Designing a minibinder against a hydrogenase maturation protease

Target, a hydrogenase maturation protease from the Patescibacteria group (possibly one domain of it): MKVYIVGNPLVKVDSLPFKLLPKLRKEFPEVRFEEADPTENFIPENDSIIIDTVVGIDHVRLFTDLDEFVPFSSVSAHDYDLGLHLQLLKKLGKIISVSILGIPISIDVSGKKKVMELLHSLFNRSARNPDVSS

Starting binder, 80 residues: MKESHRKELNRLAKEVRENIEKVKSQKGAESPPEKQALYFLELALELVELMLENDEFYENFEENKVIFYYGMRRARAALQ

This is the structural model for those sequences.
Amino acid sequence: MKVYIVGNPLVKVDSLPFKLLPKLRKEFPEVRFEEADPTENFIPENDSIIIDTVVGIDHVRLFTDLDEFVPFSSVSAHDYDLGLHLQLLKKLGKIISVSILGIPISIDVSGKKKVMELLHSLFNRSARNPDVSS
Amino acid sequence: MKESHRKELNRLAKEVRENIEKVKSQKGAESPPEKQALYFLELALELVELMLENDEFYENFEENKVIFYYGMRRARAALQ
Repeated sequence: MKVYIVGNPLVKVDSLPFKLLPKLRKEFPEVRFEEADPTENFIPENDSIIIDTVVGIDHVRLFTDLDEFVPFSSVSAHDYDLGLHLQLLKKLGKIISVSILGIPISIDVSGKKKVMELLHSLFNRSARNPDVSS
Repeated sequence: MKESHRKELNRLAKEVRENIEKVKSQKGAESPPEKQALYFLELALELVELMLENDEFYENFEENKVIFYYGMRRARAALQ
């Protein structure tokens, strides 16, 4: 399973997913975590997860439908639009499916627990169902 | 296809092709900024060509134009 951390770790509002990365690597040692920059020819693997800071959400939220994510990506702290980027790739057949795990600009212990729960659920479904049924 | 849309799409495709050739002809065209620009320009070109050739892409003309211009903006930003 591939998980991308997107954003700029030096920008305060973007930094939370990068601060979570050491704990994520410890909890999921078999997962391939990679920091990614959409301005540097980024093409995520199919069925991968992208962790991104999302302005305008109150809770950790999984987006499996890009149409639901695009409105939030337009108010991102980035100078790029991840939603439009992914739509471009999908329309051209460069990717088939990706999920976005949206992190609000601040979370507490409950929010960090939710991140872990969502990832466990996603990885357990992938591990139990090696066919296309998931 | 509406004729005004066909003319617009052909003009956009020509513009993208010209930008690709311009970037490829520059000394240092294999450097990271030029490679990033070509990445987005080639994606934008592919999208506009599909809008010209494929009914499904043309049915989504306005949506696909927004995405096309996003690609062009990223290409320009890479070269700044």

The site centred on a helical stretch of the target, where L84, L88 and L92 offered hydrophobic surface beside H85, Q87 and K91. Polar loops around target T39, D81 and K94 flanked it, and the binder approached with its second and third helices. All structures and binding effects here were computed, and none was measured.

Each round changed the current lead, initially the starting binder, and changes were kept only when a variant replaced it. Residues belong to the binder unless marked as the target's.

Round 1. F40Y and E63D changed a ring resting on target H85 and a glutamate salt-bridged to target K91. The variant was predicted to lose affinity. Y40 still met the histidine, but D63 made no lasting contact, probably because aspartate is shorter. The tyrosine's added hydroxyl may also have been costly.

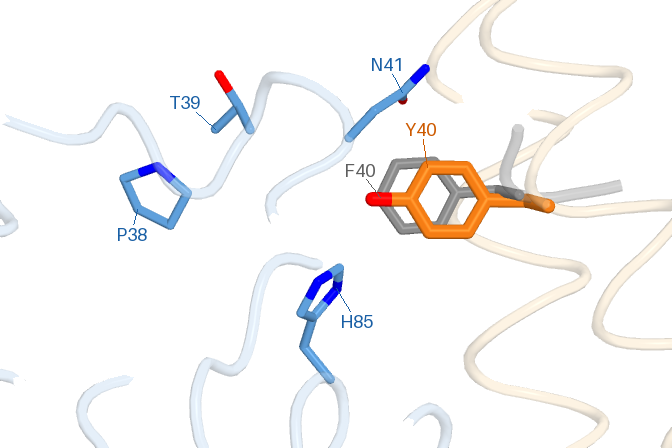
F40Y near target P38, T39, N41 and H85, with the old side chain gray, the new one orange and the target blue. Only one of the repeated predictions is pictured each time, with dashes for its possible hydrogen bonds; some don't hold up in repeat predictions, and the text doesn't count them.

Round 2. K35R replaced a lysine that grazed target N41, and G71A a glycine with no steady contact. Honestly, the mutant looked like an improvement in the model, and it became the current lead. R35 still only grazed, A71 brushed target L88, and Y39 gained packing and a hydrogen bond with target H85. Alanine may have steadied the third helix, though neither change was tested alone.

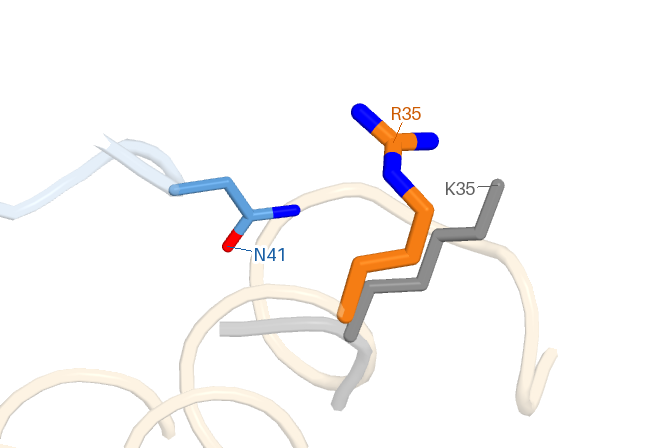
K35R beside target N41.

Round 3. L43R, E63Q and Y70H altered a leucine lying against target L88, L89 and L92, the partner of target K91, and a tyrosine touching target D81, L84 and H85. My guess from the prediction was that they greatly weakened binding. No reliable binding mode emerged. Placing a charge among leucines was a plausible cause.

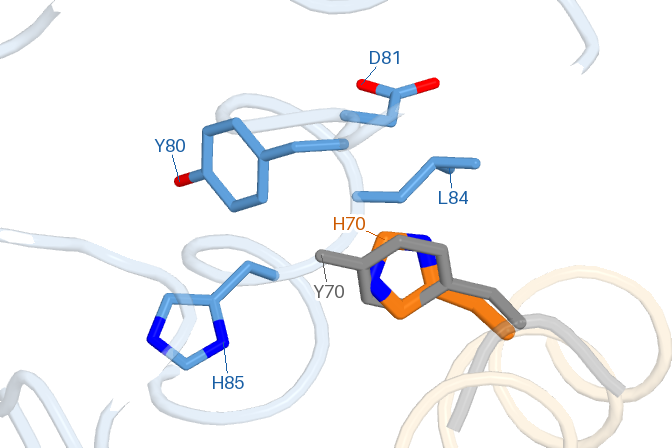
Y70H near target Y80, D81, L84 and H85.

Round 4. E34P, Y39M and R74Q changed a residue without steady contact, a tyrosine spanning target N41 to I43 and H85, and an arginine bonded to the backbone of target D79. The variant was predicted to keep roughly the same affinity and was not adopted. M39 retained only target N41 and Q74 made glancing contacts, but a new salt bridge from R73 to target D81 may have compensated.

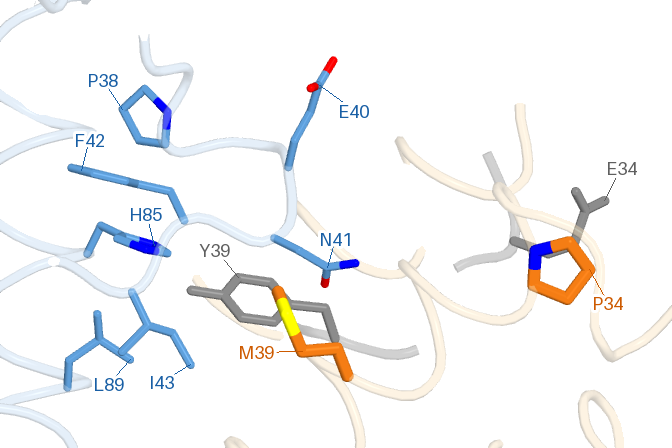
Y39M and E34P, with target N41, F42, I43 and H85.

Round 5. V16A shortened a first-helix valine that had no steady target contact, while Y39M again removed the tyrosine's hydrogen bonds to target F42 and H85. The modelled mutant looked like a big step backward. M39 touched only target N41, as in the previous round, so the contacts did not explain the much poorer result.

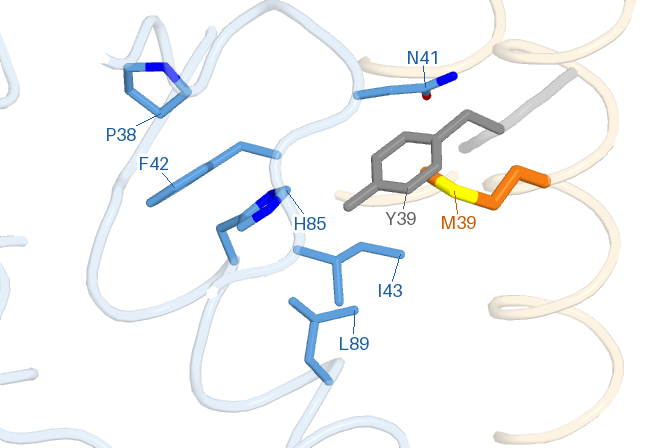
Y39M near target N41, F42, I43 and H85.

Round 6. E63F and Y70L put hydrophobic residues in place of the salt bridge to target K91 and the hydrogen bonds to target D81 and H85. My reading of the prediction was that binding weakened sharply. The complex could not be modelled with confidence, perhaps because neither side chain could satisfy those polar partners.

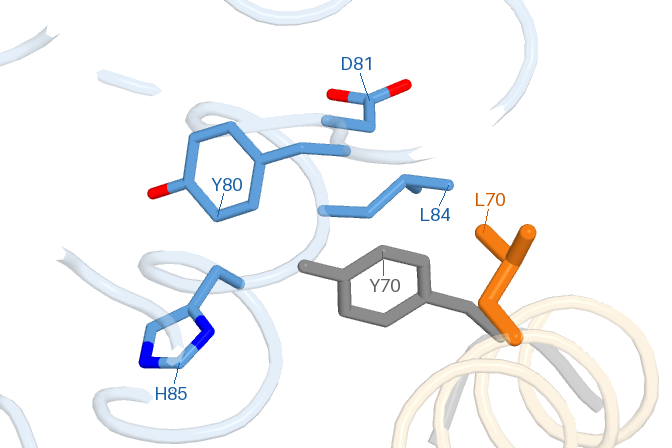
Y70L overlaid on the lead's pose, near target Y80, D81, L84 and H85.

Round 7. Y70N shrank the ring lying on target D81, L84 and H85, and A71D charged the alanine beside target L88. The variant lost affinity in the model. N70 kept the backbone bond to target D81, and D71 bonded to target H85. However, D71 also pressed on target L88, which L43 no longer touched, and that charge probably suited the leucine poorly.

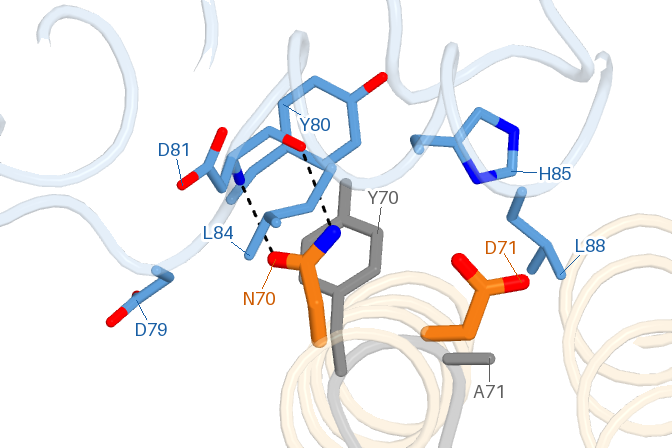
Y70N and A71D near target D81, L84, H85 and L88.

Round 8. E46L and E63T removed the salt bridges to target K94 and K91, while A71L enlarged the residue next to target L88. Honestly, the prediction looked like a major step backward. It gave no dependable pose. Losing both charge pairs, or crowding position 71, could have been responsible.

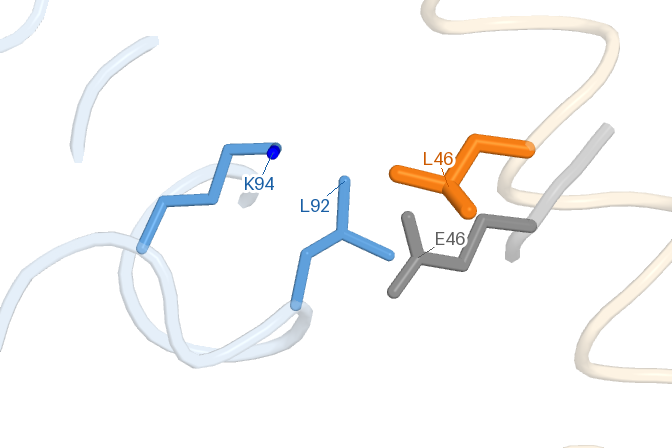
E46L beside target L92 and K94.

Round 9. L43T and Y70K replaced the leucine on target L88, L89 and L92 and the tyrosine on target D81, L84 and H85. My guess from the model was that binding became far weaker. The binder shifted, R35 paired with target D37 and E40, and Y39 lost its hold on target N41 and F42. K70 touched only target L84. T43 still reached two leucines, but a small polar side chain probably covered them less well.

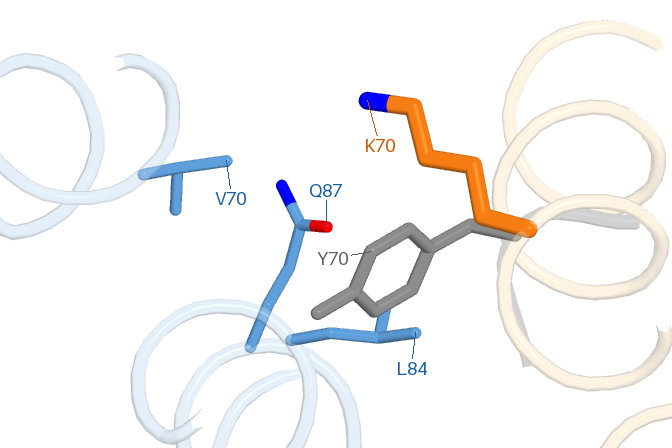
Y70K near target V70, L84 and Q87, with the earlier binder overlaid on the variant's pose.

Round 10. E63Q neutralized the partner of target K91, and R74G removed the side chain at target D79. The variant was predicted to hold about the same affinity, so the current lead stayed. Q63 merely skimmed the target and G74 made no steady contact, suggesting that neither original interaction was essential.

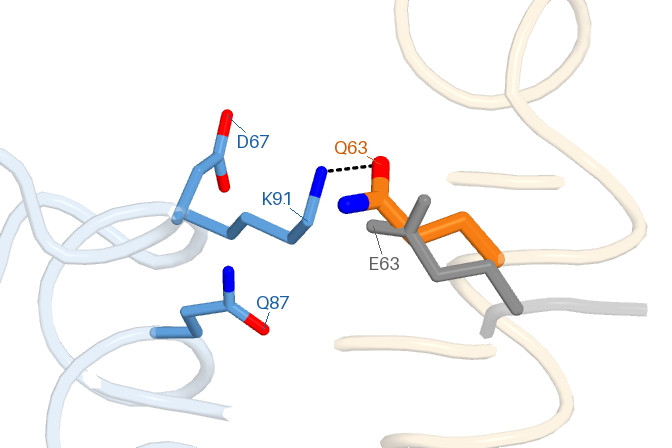
E63Q near target D67, Q87 and K91.

Round 11. Y39M, E53T and Y70K replaced both tyrosines bonded to target H85, plus a glutamate without steady contact. The mutant looked like an improvement in the prediction and became the current lead. The binder shifted: M39 lay on target H85, K70 on target L84 and Q36 on target Y80, while R35 engaged target D37 and T39. T53 made no steady contact. Y39M and Y70K had each appeared in poor variants, so the gain probably depended on the combination.

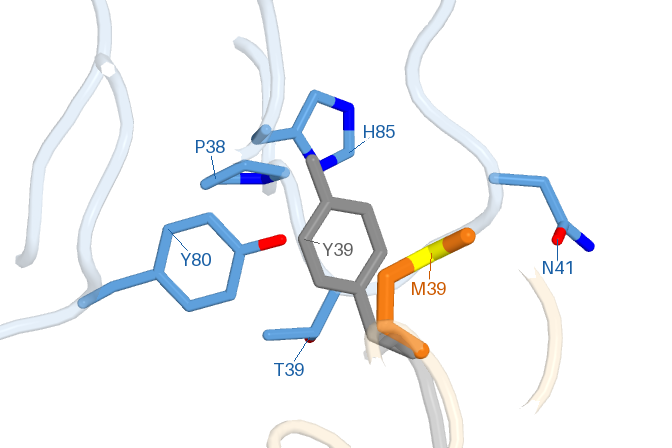
Y39M near target T39, N41, Y80 and H85, with the earlier binder overlaid on the variant's pose.

Round 12. I67K changed an isoleucine against target L88 and K91, and R74Q an arginine now salt-bridged to target D81. I took the prediction to mean much weaker binding. No trustworthy pose was found. R74Q had been tolerated earlier, so suspicion fell on K67, a positive charge beside a leucine and another lysine.

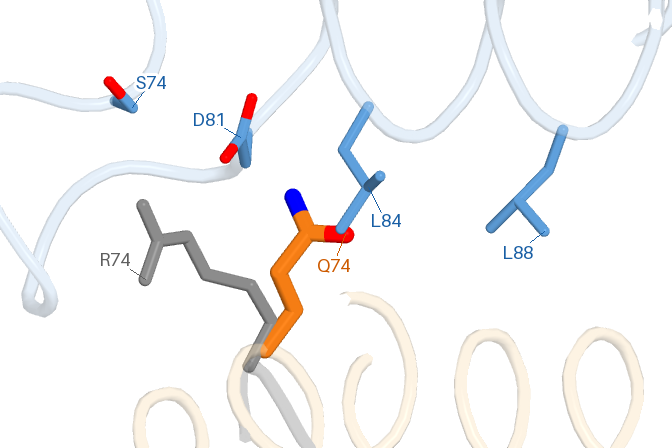
R74Q overlaid on the lead's pose, near target S74, D81, L84 and L88.

Round 13. R35V and Q36R changed the arginine bonded to target D37 and T39 and the glutamine resting on target T39 and Y80. The variant was computed to lose affinity. R36 preserved the packing, but V35 could only lean on target T39. The missing polar bonds were a likely cost.

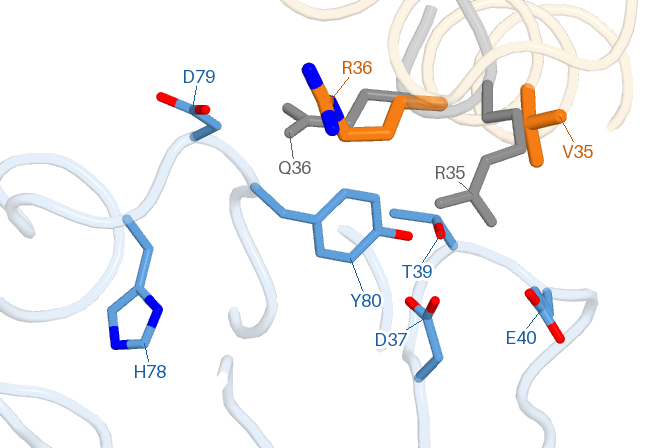
R35V and Q36R near target D37, T39, E40 and Y80.

Round 14. L43Y enlarged the leucine on target L88, E46K reversed the charge facing target K94, and A77Q lengthened an alanine at the interface's fringe. Honestly, the modelled mutant looked like a long step backward. Its placement was uncertain. Repulsion between lysines and crowding by the tyrosine were both plausible.

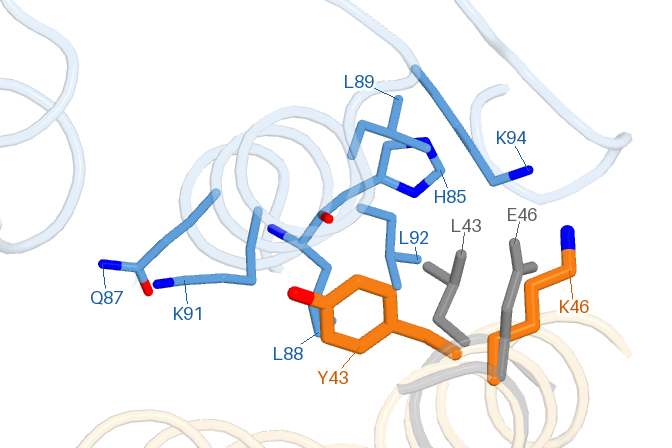
L43Y and E46K overlaid on the lead's pose, near target L88, L89, L92 and K94.

Round 15. L43F and R74M changed the leucine on target L88 and the arginine paired with target D81. My guess from the prediction was that they weakened binding. F43 met target L89, L92 and K94 instead, M74 packed without a salt bridge, and R35 lost its bonds. The larger ring may have nudged the helix out of place.

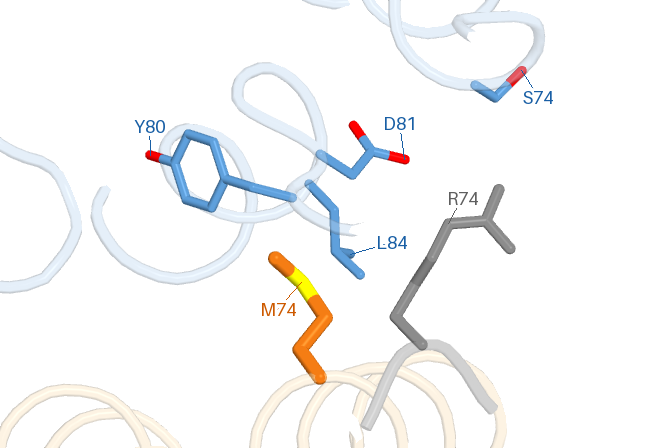
R74M near target S74, Y80, D81 and L84.

Round 16. M39L, F40L and L43F changed the methionine on target H85, the ring nestled among target Y80, D81, L84, H85 and L88, and the leucine on target L88. The variant was predicted to lose much of its affinity. No convincing complex formed. All three residues stayed hydrophobic, which suggested that shape mattered too.

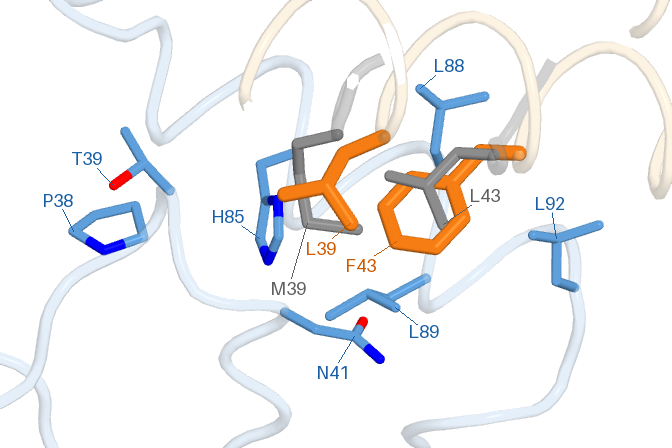
L43F and M39L near target H85, L88, L89 and L92.

Round 17. F40M and L43F revisited that ring and leucine, while I67V trimmed the residue on target L88 and K91. The modelled mutant looked like a severe step backward. Again the pose was unresolved, possibly because three side chains around target L88 had been reshaped at once.

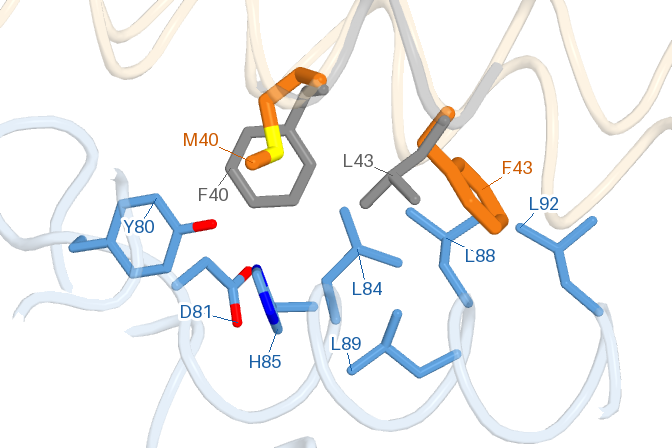
F40M and L43F overlaid on the lead's pose, near target Y80, L84, H85 and L88.

Round 18. V16A shortened the first-helix valine, still without steady target contact, and R74Q replaced the arginine paired with target D81. My reading of the prediction was that they strengthened binding, and the variant became the current lead. Q74 hydrogen-bonded to the backbone of target D79 and packed on target D81 and L84. L43 gained target K94 and I67 gained target Q87, although R35 lost its salt bridge. Glutamine may have suited the shifted pose, but both changes had also appeared in poor variants, and neither could be credited alone.

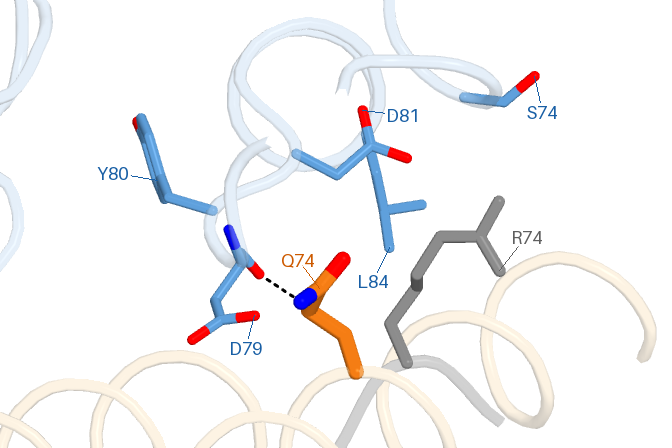
R74Q near target D79, Y80, D81 and L84.

That variant was the best overall. It carried V16A, K35R, Y39M, E53T, Y70K, G71A and R74Q, had a confidently modelled interface, and was predicted to bind far better than the start.

Final binder: MKESHRKELNRLAKEARENIEKVKSQKGAESPPERQALMFLELALELVELMLTNDEFYENFEENKVIFYKAMRQARAALQ

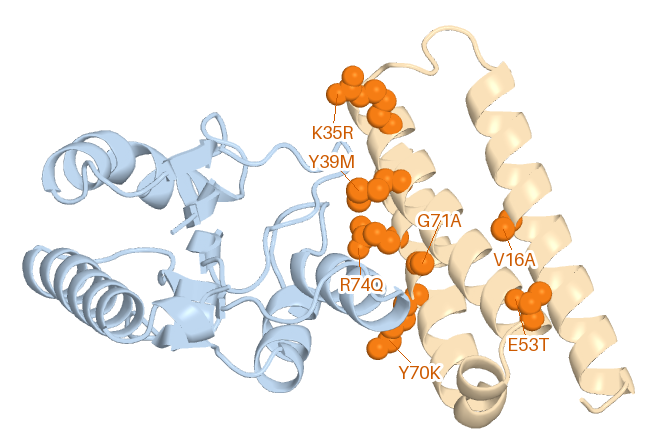
The final complex, with the target pale blue, the binder pale orange and side chains that differ from the start as orange spheres.

The predictions favored a closely fitted hydrophobic centre: an aromatic F40 among target Y80, L84, H85 and L88, with aliphatic L43, L47 and I67 covering target L88 and L92. Every variant that altered position 40, 43 or 67 fared worse, though always alongside other changes. M39 on target H85 and K70 on target L84 were favored as part of a combination, with a small alanine at 71.

At the rim, the predictions favored polar partners: R35 for target T39, Q74 for the backbone of target D79, and an acidic E46 for target K94. F57, E63 and N64 surrounded target K91, although the charge at 63 appeared dispensable in one variant. They argued against charges beside target L88, rings or small polar residues at 43, and removing the acid opposite target K94.